A nanobody against a DUF3019 domain-containing protein from Colwelliaceae

Target sequence: MFSKWDIGVVLLTYGFFSTFTVSAQQQPATIMLSTNLSAMPAKCITLTQGRQCFASVTLRWQAPVKGNYCIYQEGKKQALDCWYNQQQNTTTFEFESSKSLQYKLVAYDQDQVIAHALIEVSWVHEASPRKRRWRLF

Starting nanobody: QVQLQESGGGLVQAGGSLRLSCAASGYPFSELHFGWYRQAPGKEREFVAAITFRGRTFYADSVKGRFTISRDNAKNTVYLQMNSLKPEDTAVYYCAASPDNPFTFDYWGQGTQVTVSS

In silico complex, binder last:
Amino acid sequence: MFSKWDIGVVLLTYGFFSTFTVSAQQQPATIMLSTNLSAMPAKCITLTQGRQCFASVTLRWQAPVKGNYCIYQEGKKQALDCWYNQQQNTTTFEFESSKSLQYKLVAYDQDQVIAHALIEVSWVHEASPRKRRWRLF
Amino acid sequence: QVQLQESGGGLVQAGGSLRLSCAASGYPFSELHFGWYRQAPGKEREFVAAITFRGRTFYADSVKGRFTISRDNAKNTVYLQMNSLKPEDTAVYYCAASPDNPFTFDYWGQGTQVTVSS
């Protein structure tokens, strides 16, 4: 049970514990960009299904804060490209694939994938009918 | 396994230059990312510079404009050219390598001492 002055001390203590909601960061000048990873072109068209499609592709990325970022092709351990203490950039590479490939933007400061891009491979003609259509027999 | 051997450390006066070398073996050199880190007594190890397998370079703000990282794929060697050296550059310098990315490194050299006298 609090006395009058004990209550005052408790209130002062709680008053001094007023929220340090310093969650509001005093960040100077950092421009908050939206998170994005995009490819240009995002489509590669080959004549016939199953053929390698070739394109010079530029990936453009941006992130909400400066940091360390890499782009990976999904399923590959080695990064396609990486940037130190940046918030946006581009990389250009020679795409060669017979199938659509996905790419991911990784934020290393947060150990997190933050965006994806797809480079779609499509074709004008389907592959020839399978000689193995009889394998069920 | 990647093996890394640093060389070129030593004593130098402030304002001087040194070039560190890192010979790498045991993995295809052209597929590796490399970094240089340093650790002064009583301090945490800090990033100095990195170079990707594609040759893109990165620098800590404290060394930008003074230090240059480079690679020679024919000699399987990474270099750190250090110019305009300051007493605060005094540290053990470590070469690091990774097949995956230039921010987290799996393989480390023994380190080479750089001492910058005033």

Residues are numbered sequentially along each chain, not by an antibody scheme. The target site comprises strand residues between Asn68 and Phe93, together with the loop residues Lys77, Gln78, Ala79 and Tyr108. From the nanobody's CDR2, Arg54 and Arg56 form salt bridges with target Asp81. From CDR3, Phe103 lies on a largely aromatic and nonpolar patch that includes target Cys70, Cys82, Trp83, Tyr84 and Tyr108.

All structures and changes in binding are computed predictions, unconfirmed by measurement. Each step alters the working design, the best nanobody so far, and is compared with it.

1. Replacing Arg54 with Asn, Phe58 with Trp, Tyr59 with Trp and Pro102 with Ser is predicted to weaken binding greatly. The variant has no reliable docking position. It gives up the charge that pairs with target Asp81 and enlarges a ring lying against target Cys82, Trp83 and Tyr84. Either could contribute, but the effects cannot be separated.

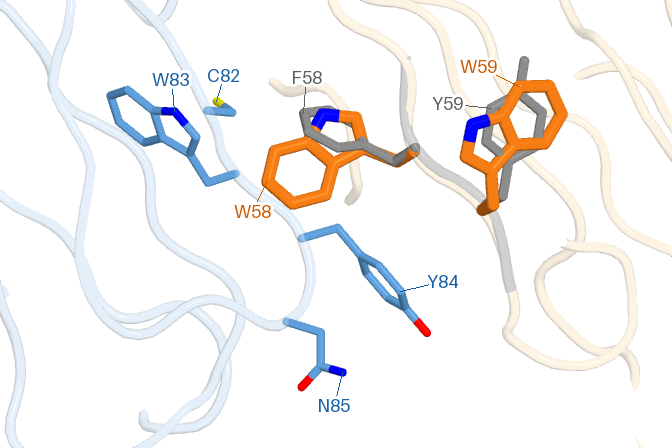
Phe58 to Trp and Tyr59 to Trp are overlaid on the earlier pose near target Cys82, Trp83 and Tyr84, with old side chains gray, new ones orange and target residues blue. Here and below, any dashes link polar atoms that lie close in one sampled model; the discussion ignores those that don't recur across predictions.

2. Phe53 to His leaves predicted binding about the same. Phenylalanine rests against target Gln78, whereas the smaller, more polar histidine only grazes Gln78, Ala79 and Leu80. That packing appears to contribute little, and Phe53 stays.

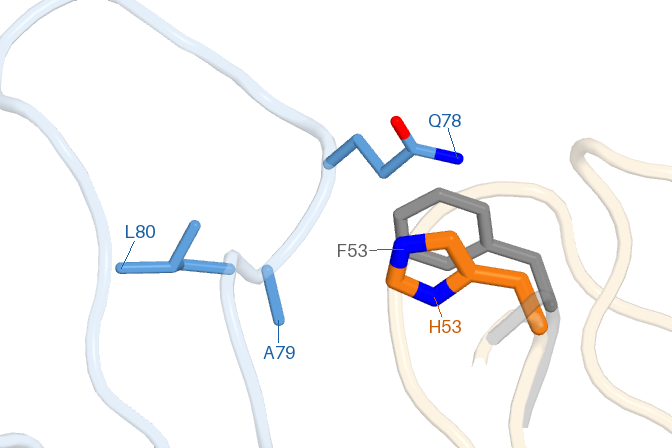
Phe53 to His is shown beside target Gln78, Ala79 and Leu80.

3. Together, Phe53 to Leu, Arg56 to Leu, Tyr59 to Leu and Asp100 to Trp are predicted to weaken binding sharply. Leucine cannot reproduce the salt bridge from Arg56 to target Asp81, but without a dependable model of the complex the cause remains open.

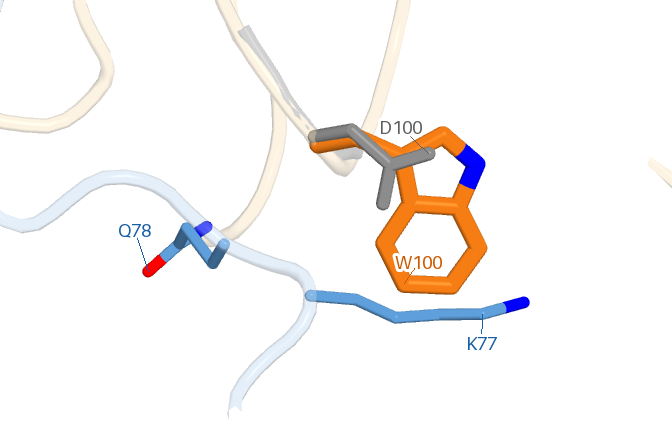
Asp100 to Trp is overlaid on the earlier pose near target Lys77 and Gln78.

4. Asp100 to Tyr is predicted to strengthen binding. Both residues lie against target Lys77 and make a backbone-to-backbone hydrogen bond with target Ala79, so the contacts alone do not explain the gain. The broad ring may cover the lysine's hydrocarbon stem better. Tyr100 enters the working design.

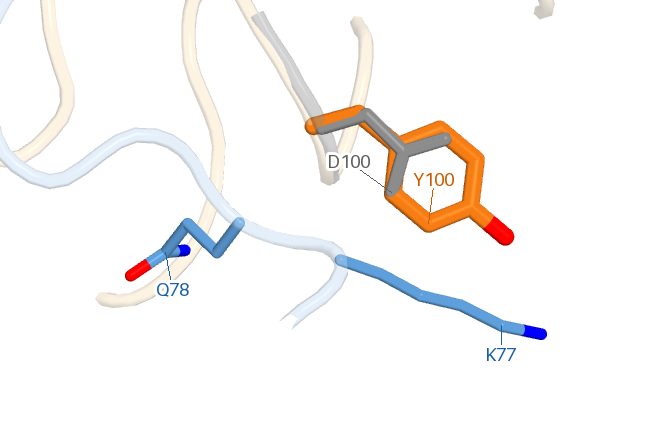
Asp100 to Tyr is shown beside target Lys77 and Gln78.

5. Asn101 to Trp, in CDR3, is predicted to weaken binding greatly. Asparagine both touches and hydrogen-bonds to target Tyr108, while the tryptophan variant cannot be placed with confidence. A bulky indole probably fits poorly where a small amide makes a directional bond.

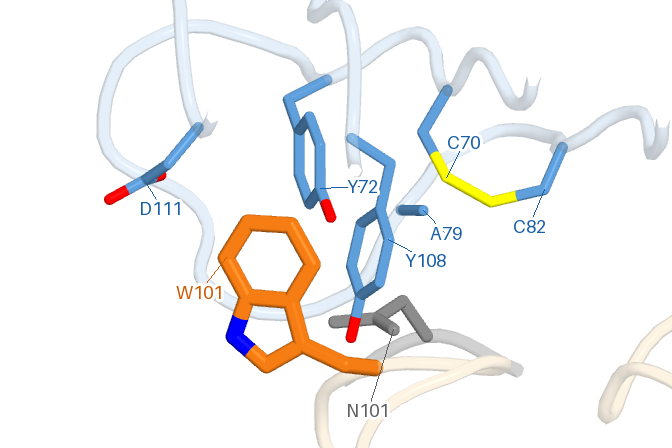
Asn101 to Trp is shown with target Cys70, Tyr72, Cys82 and Tyr108.

6. With Tyr100 to Ile, binding is predicted to weaken. Isoleucine only brushes target Lys77 and its neighbors. The backbone bond to target Ala79 disappears, as does that from binder Pro99 to target Gln78. A side chain branched close to the backbone may keep the loops from pairing.

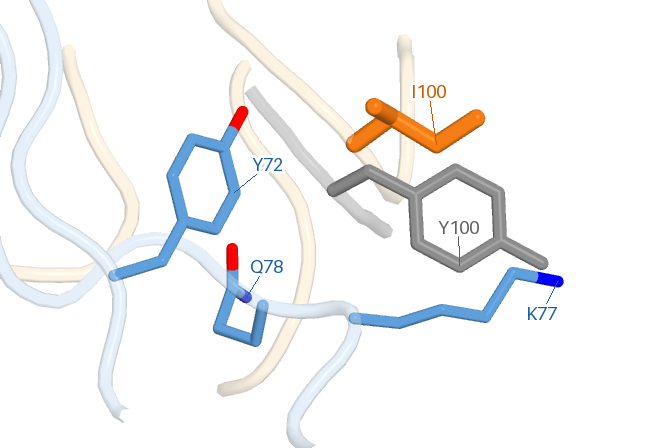
Tyr100 to Ile is shown near target Tyr72, Lys77 and Gln78.

7. Arg56 to Ile, Phe58 to Leu, Tyr100 to Gln and Phe103 to Val are jointly predicted to weaken binding severely. The nanobody shifts, bringing Ile56 against target Tyr72 and Tyr108 instead of Asp81. Gln100 finds no lasting partner, and Val103 retains only target Tyr108 from the patch that phenylalanine covers. The new contacts apparently cannot repay these losses.

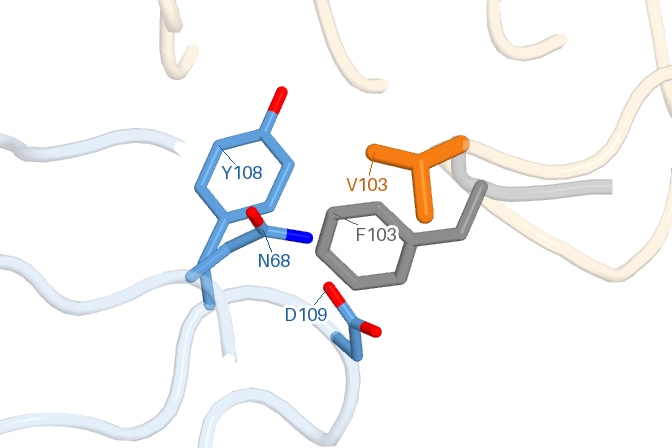
Phe103 to Val is shown near target Asn68 and Tyr108, with the old binder overlaid on the new pose.

8. Phe58 to Asn is predicted to strengthen binding. The ring spans target Cys82, Trp83 and Tyr84, while asparagine touches only Tyr84. Nearby contacts rearrange: binder Thr52 takes over from framework Phe47 against target Tyr84, and binder Phe53 moves from target Gln78 to Leu80. The smaller residue may let CDR2 settle better, although the contacts give no clear explanation. Asn58 is carried forward.

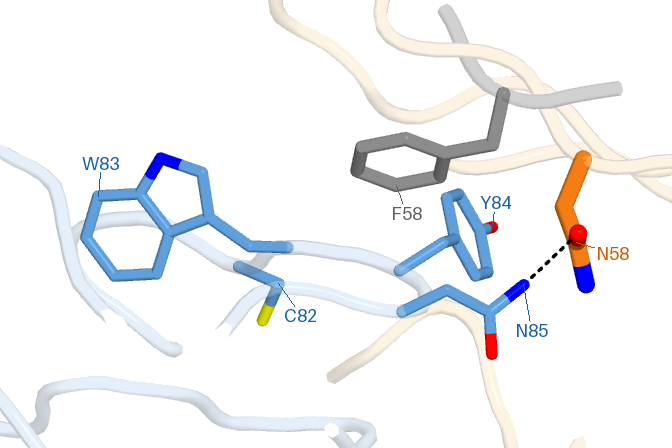
Phe58 to Asn is shown beside target Cys82, Trp83 and Tyr84.

9. The replacement Arg56 to Thr is predicted to weaken binding. Arginine pairs with target Asp81, bonds to the Cys82 backbone and lies against Trp83. Threonine reaches only Asp81, with a hydrogen bond, and binder Arg54 loses its salt bridge too. Both length and charge seem useful at position 56.

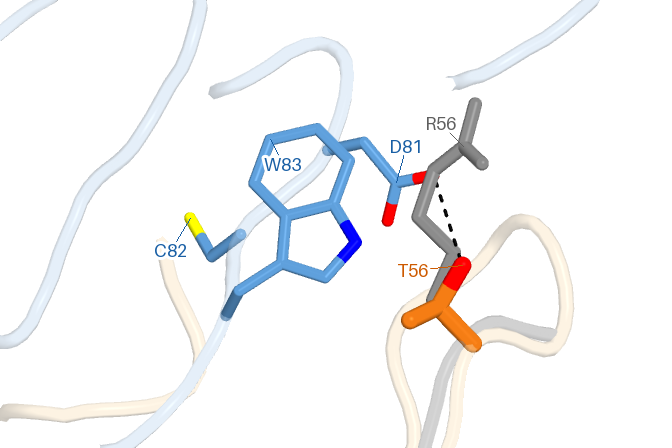
Arg56 to Thr is shown near target Asp81, Cys82 and Trp83, with the old binder overlaid on the new pose.

10. Arg54 to Ile is predicted to weaken binding. Isoleucine still touches target Asp81 but supplies neither the salt bridge nor the hydrogen bond to the backbone of target Leu80. In this working design, those losses appear to go uncompensated.

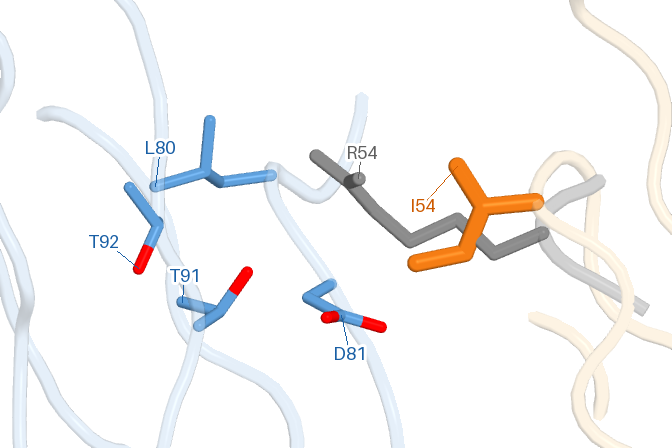
Arg54 to Ile is shown with target Leu80, Asp81, Thr91 and Thr92.

11. In combination, Glu31 to Asp, His33 to Phe, Phe53 to His and Pro102 to Ile are predicted to strengthen binding greatly. In CDR1, Asp31 makes a backbone hydrogen bond to target Gln78, and Phe33 covers target Gln78 and Ala79, where histidine has no stable contact. His53 hydrogen-bonds to the same glutamine, while Ile102 keeps the contact with target Cys82. Fuller engagement of the target loop is a plausible cause, though no single replacement can be credited. All four join the working design.

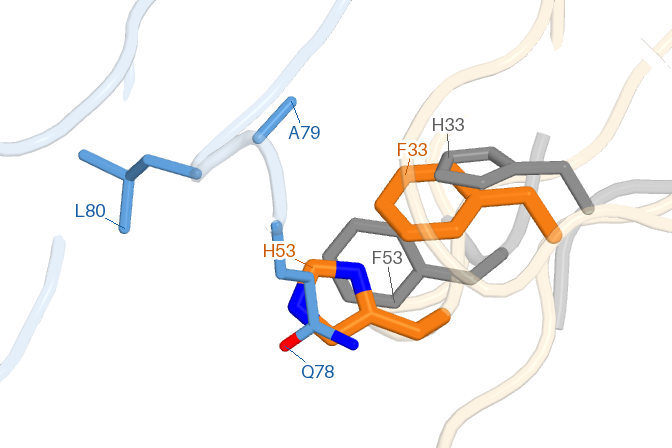
Phe53 to His and His33 to Phe are shown around target Gln78, Ala79 and Leu80.

12. With Phe33 to Ile, Arg56 to Tyr, Tyr100 to Ala and Phe103 to Ala, binding is predicted to weaken sharply. No trustworthy arrangement of the complex emerges. The set removes a charge facing target Asp81 and rings covering the target's Gln78 loop and aromatic patch, probably too much support to lose at once.

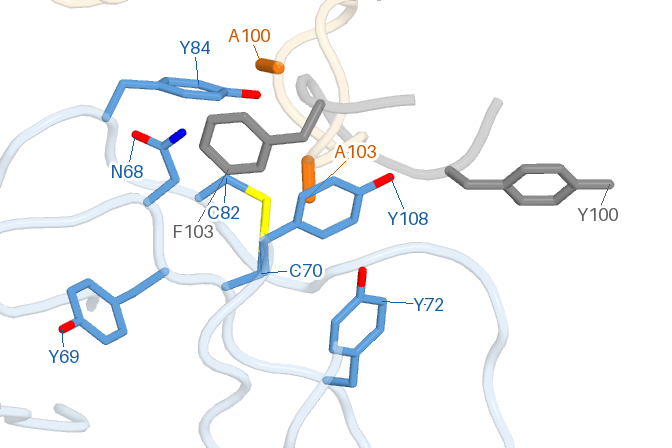
Phe103 to Ala and Tyr100 to Ala are shown with target Asn68, Cys70, Tyr72, Tyr84 and Tyr108.

13. Arg54 to Ile, made in the current working design, leaves predicted binding essentially unchanged. Simple contact with target Asp81 replaces the salt bridge and the hydrogen bonds to target Leu80, Thr91 and Thr92. The contrast with step 10 suggests that the replacements of step 11 reduce reliance on this arginine. Arg54 nevertheless stays.

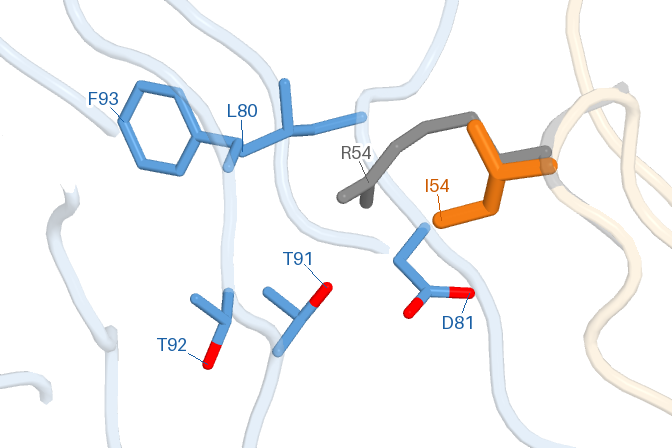
Arg54 to Ile is shown near target Leu80, Asp81, Thr91, Thr92 and Phe93.

14. His53 to Phe, Tyr59 to Leu, Tyr100 to Arg and Phe103 to Tyr are together predicted to weaken binding. Leu59 and Arg100 keep their predecessors' contacts, and Tyr103 adds hydrogen bonds to the target backbone at Tyr69, Trp83 and Tyr84. However, position 53 loses its hydrogen bond to target Gln78, and binder Arg54 its salt bridge. These losses, or the cost of burying a hydroxyl group, may outweigh the new bonds.

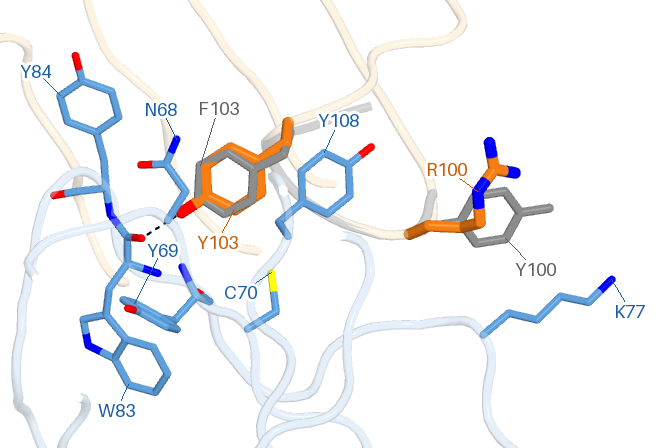
Phe103 to Tyr and Tyr100 to Arg are shown with target Tyr69, Lys77, Trp83, Tyr84 and Tyr108.

15. Phe33 to Leu has no appreciable effect on predicted binding. Leucine holds the contact with target Gln78 but not Ala79, and binder His53 parts from target Leu80. A nonpolar group against the glutamine may suffice. The working design keeps Phe33.

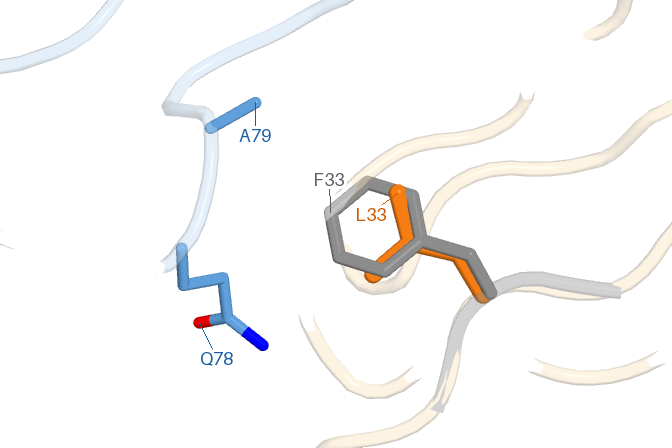
Phe33 to Leu is shown beside target Gln78 and Ala79.

16. Tyr59 to Trp, Asn101 to Tyr, Ile102 to Trp and Phe103 to Asn are predicted to weaken binding greatly. The nanobody moves, and Trp102 occupies part of the patch vacated by Phe103. Position 101 loses its hydrogen bonds to target Tyr72 and Tyr108, and binder Phe33 leaves the target loop. Redistributing bulk along CDR3 may upset the fit of the other loops.

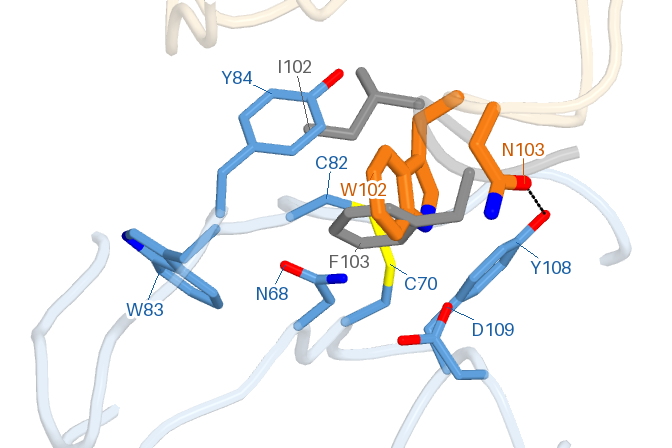
Phe103 to Asn and Ile102 to Trp are shown near target Asn68, Cys82, Tyr84 and Tyr108.

17. For Arg54 to Lys, predicted binding stays about level. Lysine retains the charge but forms no salt bridge with target Asp81 and only skims Leu80, Thr91, Thr92 and Phe93. As in step 13, the arginine's bonds appear dispensable in this setting. The replacement is not adopted.

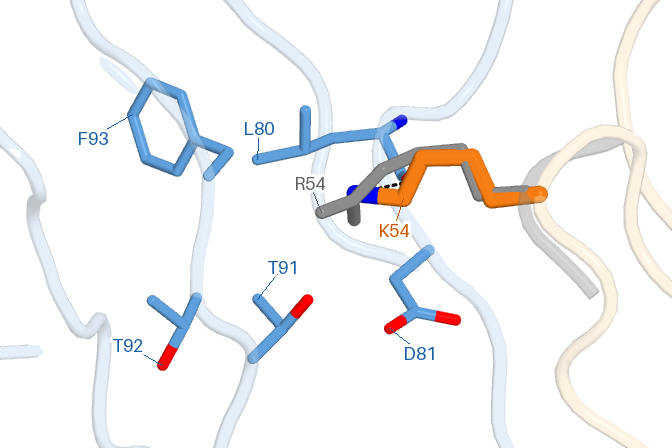
Arg54 to Lys is shown with target Leu80, Asp81, Thr91, Thr92 and Phe93.

The best design is the one reached in step 11, which has a confidently modelled interface and is predicted to bind far more strongly than the starting nanobody. It carries Glu31 to Asp, His33 to Phe, Phe53 to His, Phe58 to Asn, Asp100 to Tyr and Pro102 to Ile.

Final nanobody: QVQLQESGGGLVQAGGSLRLSCAASGYPFSDLFFGWYRQAPGKEREFVAAITHRGRTNYADSVKGRFTISRDNAKNTVYLQMNSLKPEDTAVYYCAASPYNIFTFDYWGQGTQVTVSS

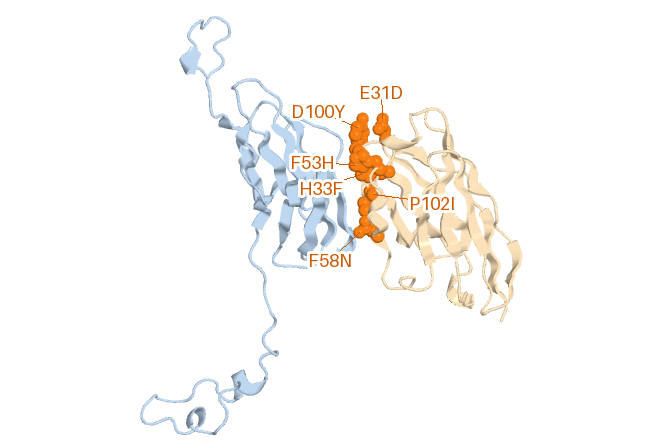
The final complex is shown with the target pale blue, the nanobody pale orange and the side chains that differ from the start as orange spheres.

The predictions favor a binder that closely surrounds the target loop from Lys77 to Ala79. Tyrosine at binder position 100 does better than aspartate or isoleucine, lying against the lysine while preserving the backbone bond. Nonpolar Phe or Leu at 33 and a hydrogen-bonding His53 suit target Gln78, although their benefit appears only in combination with Asp31 and Ile102.

Along the target strands, the models favor a long, positive side chain at binder position 56 to pair with target Asp81. At 58 they prefer asparagine to phenylalanine, and in the final complex its amide bonds to the backbone of target Cys82 and Tyr84. Binder position 54 accepts Ile or Lys in the final design, despite arginine's extensive contacts.

Around target Tyr108, the favored arrangement is a small polar Asn101 and an aromatic Phe103 on the binder, though the latter is never replaced alone. The predictions argue against bulk at 101, isoleucine at 100, a short neutral residue at 56 and the removal of several interface rings at once.